User: The site on Protein C10 from Endopterygota poses a mixed chemical problem: a greasy patch of methionine, phenylalanine and leucine lies beside several charged arginines. How does a nanobody accommodate both?

The target is: MASVPGFTLETAKAILTDVLTALNTPENLQKLAEAKENSGNEMLKMMQFVFPLVTQIQMDIIKNYGFPEGREGTVQFAQLIRALEREDSEIAQLHNQVRSYFLPPVTINSSTEASL

The starting nanobody is: QVQLVESGGGMVQPGGSLRLSCAASGFTFDDADMSWVRRAPGKGPEWVSYIDSGSSLILYADSVKGRFTISRDNAKNTLYLQMNSLKPEDTALYYCARVDLDGGFDVYWGQGTQVTVSS

Reply: In the starting model, the binder's CDR3 loop and framework cover much of the greasy patch, while aspartates from all three CDR loops pair with the arginines. Every structure and binding effect here comes from calculation rather than experiment. Residues are numbered sequentially along each chain, without an antibody numbering scheme.

User: What does D106S in CDR3 do?

Reply: It is predicted to be tolerated, with no real gain, so the starting sequence remains the working design. The binder's Asp106 forms a salt bridge with target Arg71, which serine only grazes. That bridge seems to contribute little.

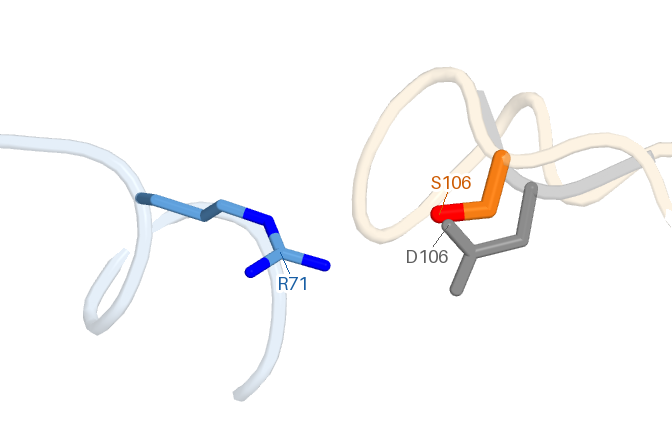
D106S beside target Arg71, with the old side chain in gray, the new one in orange and target residues in blue. In every panel, a dashed line is a polar contact in that particular model; the description keeps to bonds found in a majority of the models.

User: And L101R, in the same loop?

Reply: Predicted affinity falls sharply. The binder's Leu101 rests against target Phe51 and Phe102, whereas the arginine candidate cannot be placed reliably. A charge probably suits this aromatic surface poorly, and leucine stays.

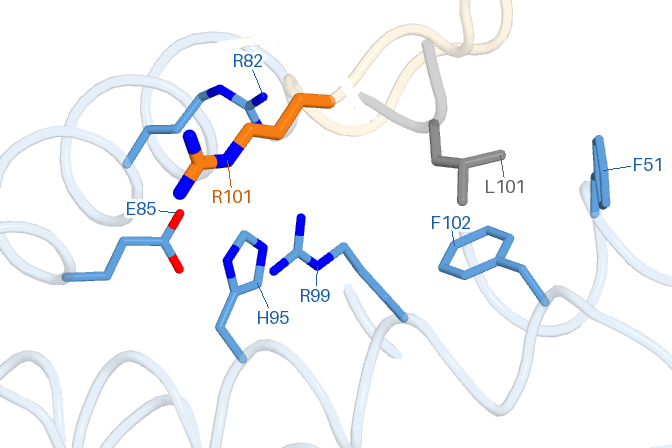
L101R laid onto the earlier design's pose, near target Phe51, Arg82, Arg99 and Phe102.

User: What about D33E in CDR1 with L59V in CDR2?

Reply: Predicted affinity holds roughly steady, and neither mutation is kept. Glu33 retains the aspartate's salt bridge to target Arg82 but loses the one to Arg99. The smaller Val59 still touches target Leu103 but gives up Val106, while binder Trp47 gains packing against target Asn41.

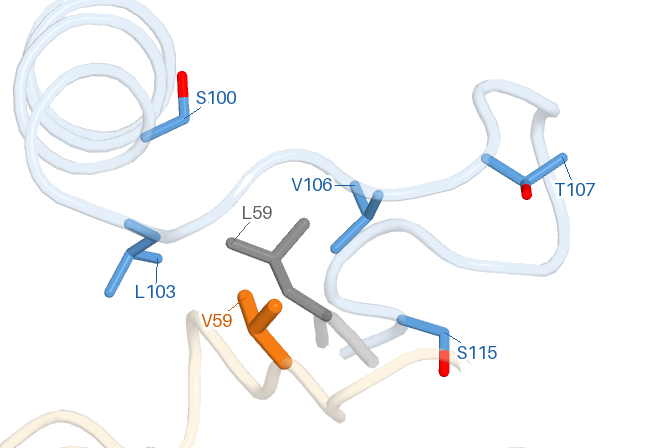
L59V with target Leu103, Val106 and Thr107.

User: How do A32W in CDR1 and Y50E in CDR2 fare?

Reply: This candidate is a poorer predicted binder and is dropped. Beforehand, binder Ala32 has no lasting contact and Tyr50 leans on target Leu103; afterwards, the binding geometry is uncertain. Either the added bulk or a charge beside leucine could be responsible.

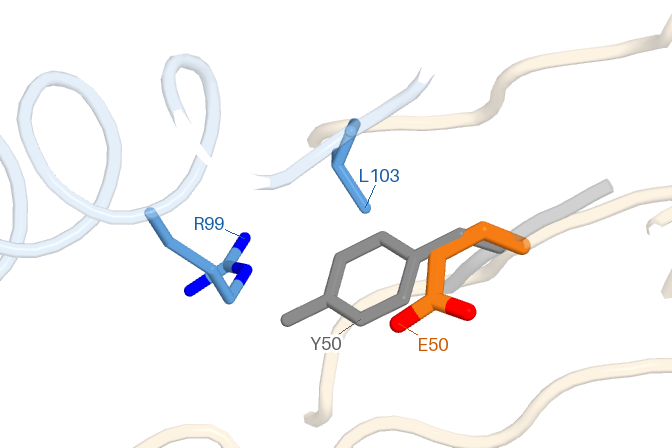
Y50E near target Arg99 and Leu103.

User: And S56T in CDR2 with F105L in CDR3?

Reply: The pair is predicted to be tolerated, leaving the working design unchanged. Threonine preserves serine's hydroxyl and the hydrogen bond to target Asn96. Leu105 covers target Phe51, Thr55 and Phe102 as phenylalanine does, losing Pro52, and binder Trp47 picks up target Val106. Leucine apparently supplies enough nonpolar surface here.

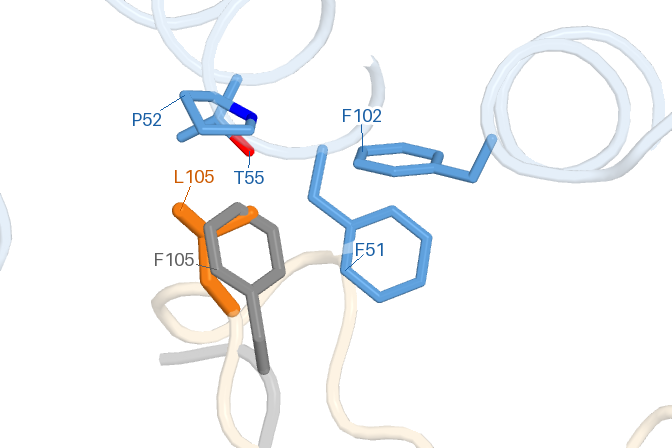
F105L among target Phe51, Pro52, Thr55 and Phe102.

User: How does L101E in CDR3 turn out?

Reply: It is disfavored by the calculation, so leucine remains. In place of Leu101's contacts with target Phe51 and Phe102, glutamate yields no trustworthy model of the complex. Since both signs of charge fare poorly, this position probably needs a nonpolar side chain despite the nearby arginines.

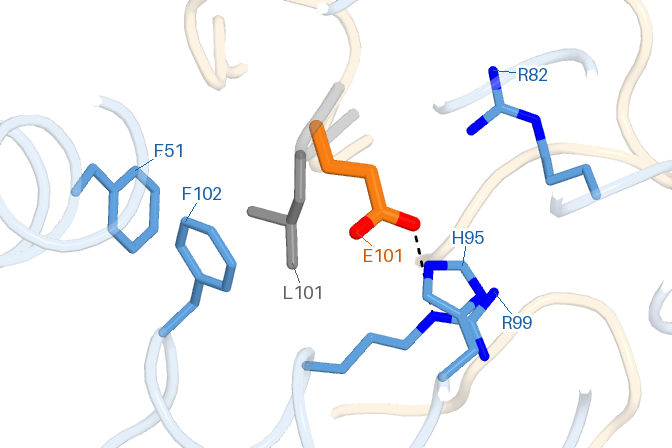
L101E near target Phe51, Arg82, Arg99 and Phe102.

User: What happens with D52H in CDR2?

Reply: Predicted affinity rises, and this becomes the working design. The binder's Asp52 makes a salt bridge with target Arg99; histidine instead lies against that arginine and hydrogen-bonds to target Glu85. A polar ring may suit these neighboring opposite charges better than a carboxylate, which Glu85 would repel.

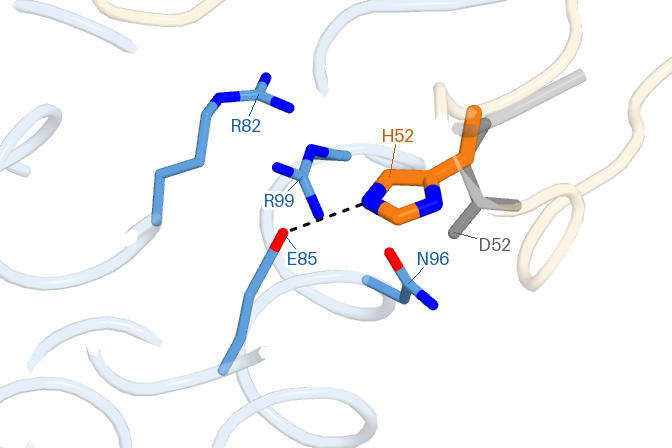
D52H with target Arg82, Glu85, Asn96 and Arg99.

User: What of S53I in CDR2 together with L101K?

Reply: By the model, this candidate is far less likely to bind, and it is discarded. In the working design, Ser53 hydrogen-bonds to target Arg82, and Leu101 meets target Phe51, Phe102 and Leu103. No dependable arrangement emerges after the mutations. Lysine echoes the earlier charged replacements, although losing the serine hydroxyl may also matter.

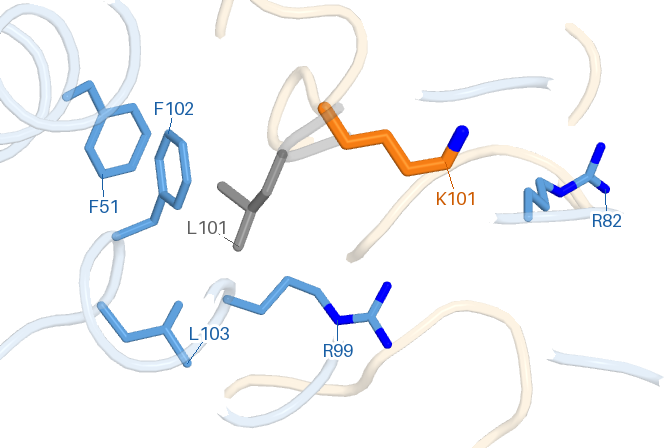
L101K near target Phe51, Arg99, Phe102 and Leu103.

User: And S56T combined with L101F?

Reply: Predicted affinity is about level, so neither is adopted. Thr56 keeps a hydrogen bond to target Asn96, though a second one involving the backbone disappears. Phe101 reaches the same target residues as leucine: Phe51, Phe102 and Leu103. Binder Val37 also replaces Val99 against target Met43. An aromatic ring appears acceptable where charges are not.

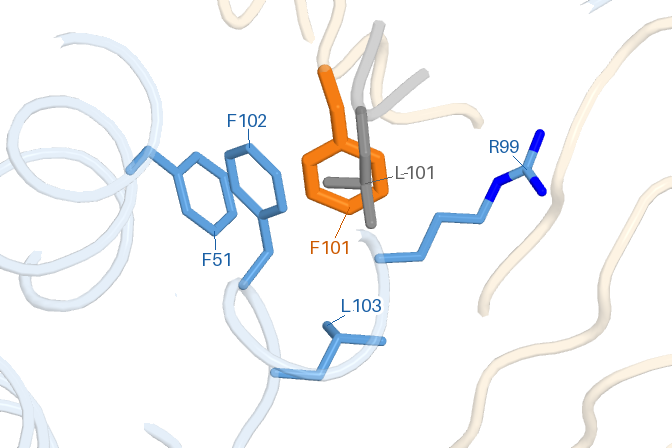
L101F with target Phe51, Arg99, Phe102 and Leu103.

User: What does V107F in CDR3 do?

Reply: It is predicted to be tolerated without benefit, and valine stays. Binder Val107 touches target Met47 in the working design, while phenylalanine extends to Met43 and Phe51 too. Again binder Val37 takes over Val99's contact with target Met43. Wider coverage alone does not ensure a better prediction.

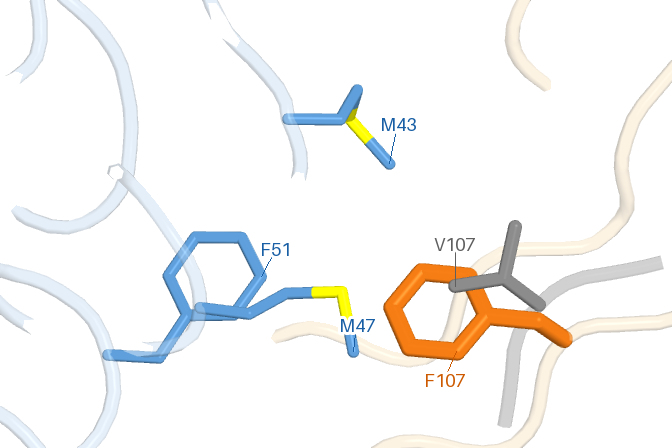
V107F beside target Met43, Met47 and Phe51.

User: How about D102Y with F105V, both in CDR3?

Reply: The combination is predicted to be severely damaging and is set aside. Tyr102 still touches target Ala78, but trades the aspartate's salt bridge with Arg82 for packing and a hydrogen bond. Val105 keeps target Phe51 while losing phenylalanine's contacts with Thr55 and Phe102. Binder Gly103 gains a backbone hydrogen bond to target Arg71. The lost charge pair, the reduced nonpolar cover, or both could explain the drop.

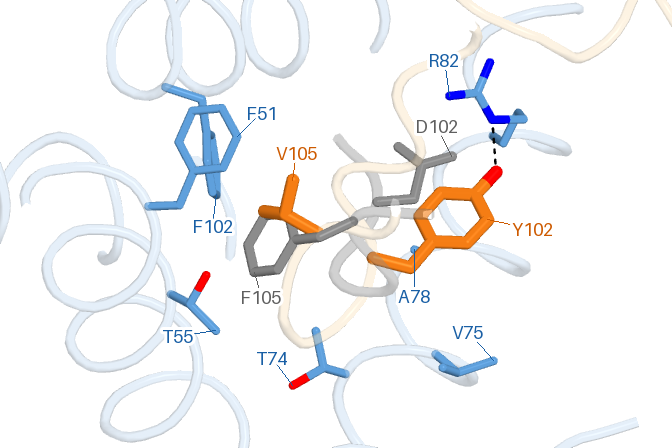
D102Y and F105V with target Phe51, Thr55, Ala78, Arg82 and Phe102.

User: And Y50D in CDR2?

Reply: Predicted affinity falls, so tyrosine is retained. Both side chains touch target Leu103, and aspartate adds a salt bridge to Arg99. Binder Asp33 gains packing against that arginine, binder His52 hydrogen-bonds to target Asn96, and Val37 replaces Val99 at target Met43. These contacts do not explain the loss; perhaps the large ring shields Leu103 better than a small charged group.

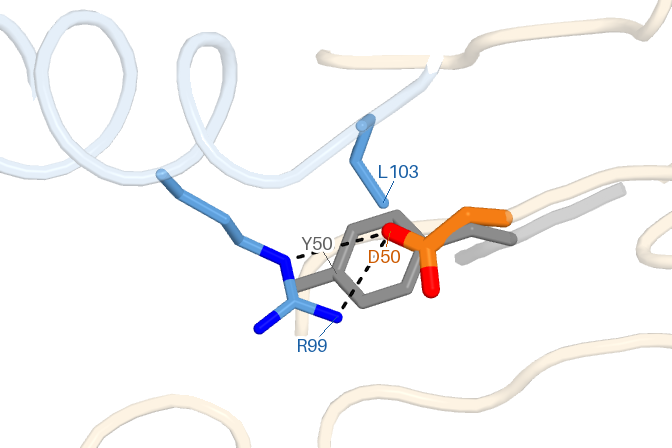
Y50D beside target Arg99 and Leu103.

User: What comes of L59H in CDR2 with F105W in CDR3?

Reply: This candidate is a better predicted binder and becomes the working design. His59 keeps leucine's contact with target Leu103, adding packing against Pro104 and a hydrogen bond to its backbone. Trp105 retains target Phe51 and Thr55, exchanges Phe102 for Pro52, and hydrogen-bonds to Thr55. In the framework, Val37 gains target Met43 and Trp47 gains target Phe51. Both new rings combine flat surface with hydrogen bonding, which may suit these spots, but their contributions cannot be separated.

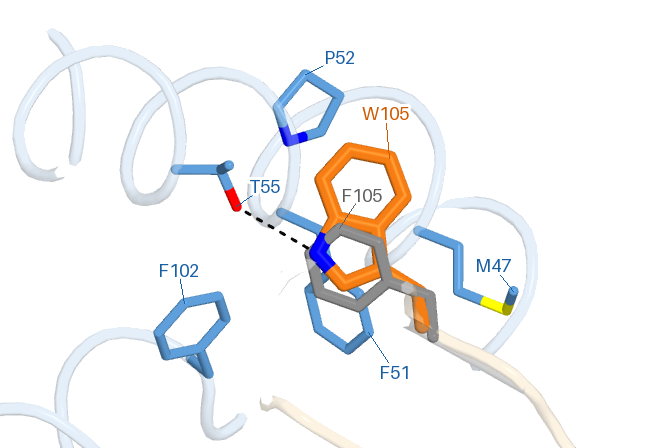
F105W among target Met47, Phe51, Pro52, Thr55 and Phe102.

User: And L101F with G103Y in CDR3?

Reply: The pair is favored by the calculation, and both join the working design. Phe101 adds target Leu103 to leucine's current contacts with Phe51 and Phe102. Binder Gly103 only brushes target Arg71 and Thr74, whereas tyrosine lies along Val75, Ala78 and Arg82 and makes a backbone hydrogen bond to Arg71.

Elsewhere, binder Asp31 pairs with target Arg82, and binder Asp102 hydrogen-bonds to target His95. Binder Trp47 shifts from target Met43 and Phe51 to Met46, and His59 loses its hydrogen bond to target Pro104. Since L101F appears earlier in a neutral pair, the tyrosine's new coverage is a plausible cause, though no candidate isolates it.

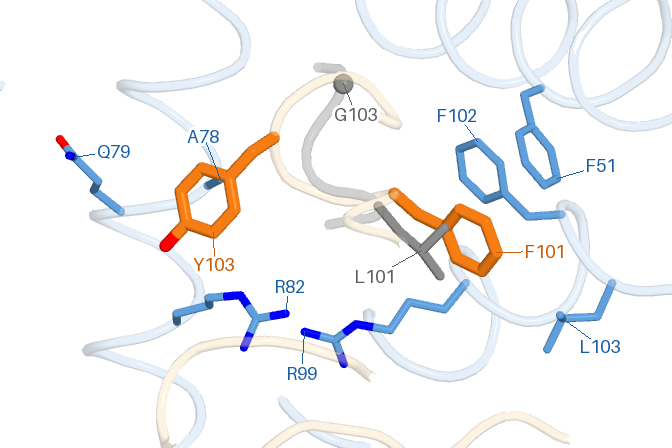
L101F and G103Y with target Phe51, Ala78, Arg82, Phe102 and Leu103.

User: What does F101V do?

Reply: By the model, it is less likely to bind, so phenylalanine stays. Valine keeps target Phe51 and Phe102 but no longer reaches Leu103. Binder Val37 loses target Met43, and Trp47 moves its packing from target Met46 and Leu103 to Asn41 and Met43. Position 101 seems to need size as well as nonpolar character.

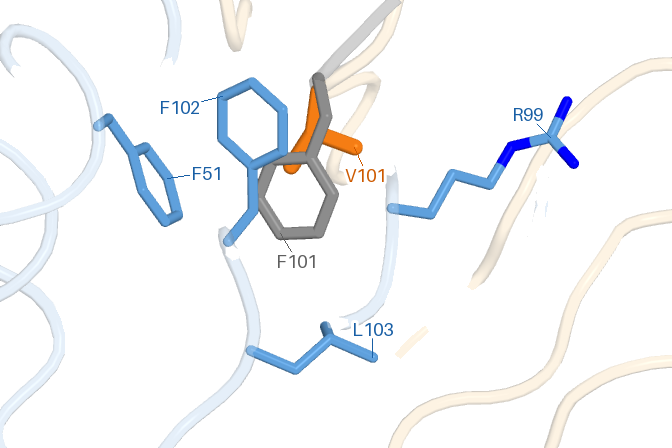
F101V with target Phe51, Arg99, Phe102 and Leu103.

User: How about D30S in CDR1?

Reply: Predicted affinity hardly moves, and the mutation is not kept. Neither side chain engages the target consistently. The neighboring binder Asp31 loses its salt bridge to target Arg82, apparently at little cost.

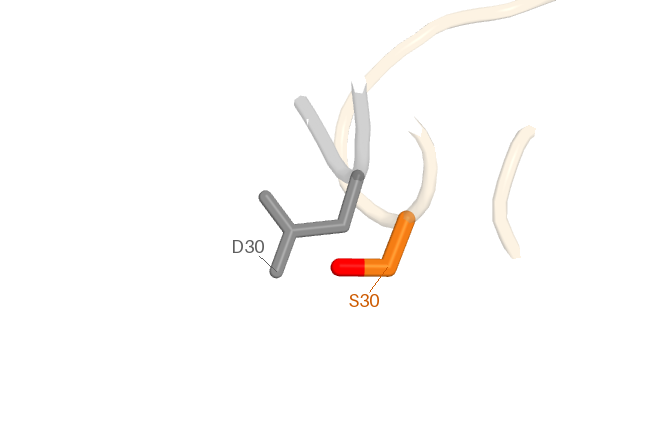
D30S, with no target residue close enough to be drawn.

User: And S55W in CDR2 with V107W in CDR3?

Reply: This candidate is a much poorer predicted binder and is rejected. Position 55 makes no persistent target contact before or after. Trp107 keeps valine's contact with target Met43 but swaps Met47 for Phe51. Binder Asp31, Asp62 and Val99 lose contacts with target Arg82, Thr107 and Met43 respectively, while Trp47 gains target Met43 and Trp105 gains target Phe102. The extra bulk may disturb the overall fit, but either tryptophan could be responsible.

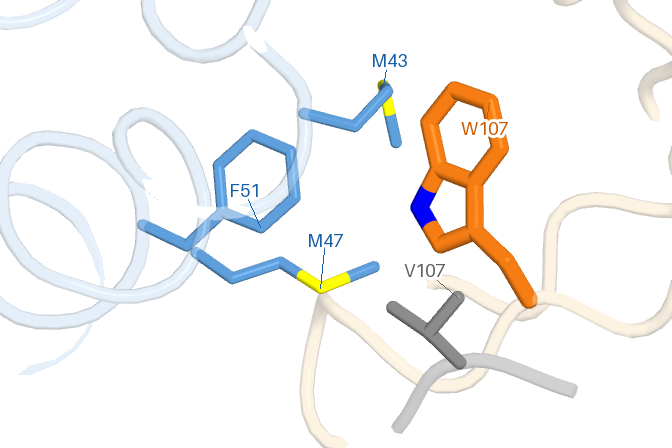
V107W beside target Met43, Met47 and Phe51.

User: Which design comes out best overall?

Reply: The one carrying D52H, L59H, L101F, G103Y and F105W. It is a far better predicted binder than the start, and its interface is modelled with confidence.

Its sequence is: QVQLVESGGGMVQPGGSLRLSCAASGFTFDDADMSWVRRAPGKGPEWVSYIHSGSSLIHYADSVKGRFTISRDNAKNTLYLQMNSLKPEDTALYYCARVDFDYGWDVYWGQGTQVTVSS

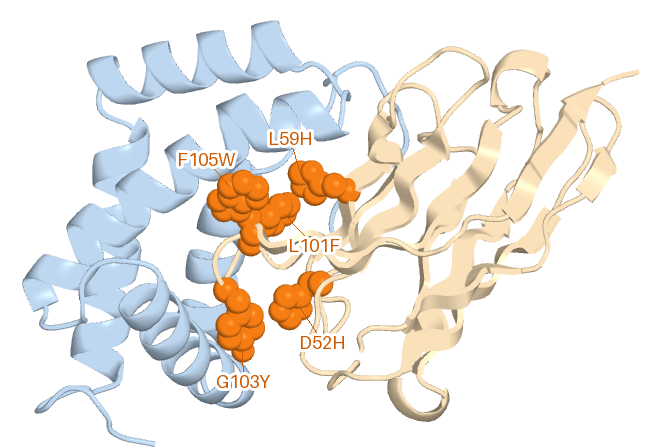
The final complex, with the target in pale blue, the binder in pale orange and side chains that differ from the start as orange spheres.

User: What does this target want from a binder?

Reply: The predictions favor large nonpolar side chains around target Phe51. Binder position 101 suits phenylalanine or leucine, and 105 accepts leucine, phenylalanine or tryptophan, the last also hydrogen-bonding to target Thr55. Binder Tyr103 covers the helix around target Ala78, Tyr50 and His59 meet target Leu103, and Val107 suffices against the methionines. Framework Pro45 and Trp47 add backbone hydrogen bonds to target Met43 and Asn41.

On the polar side, the favored design pairs binder Asp31, Asp33 and Asp102 with the cluster of target Arg82, Arg86 and Arg99, and places His52 between target Glu85 and Arg99. The predictions argue against a charge or a small valine at 101 and an acid at 50, and against the pairs D102Y with F105V and S55W with V107W. A nearby arginine is not sufficient reason to add an acid, especially where the side chain also covers nonpolar surface.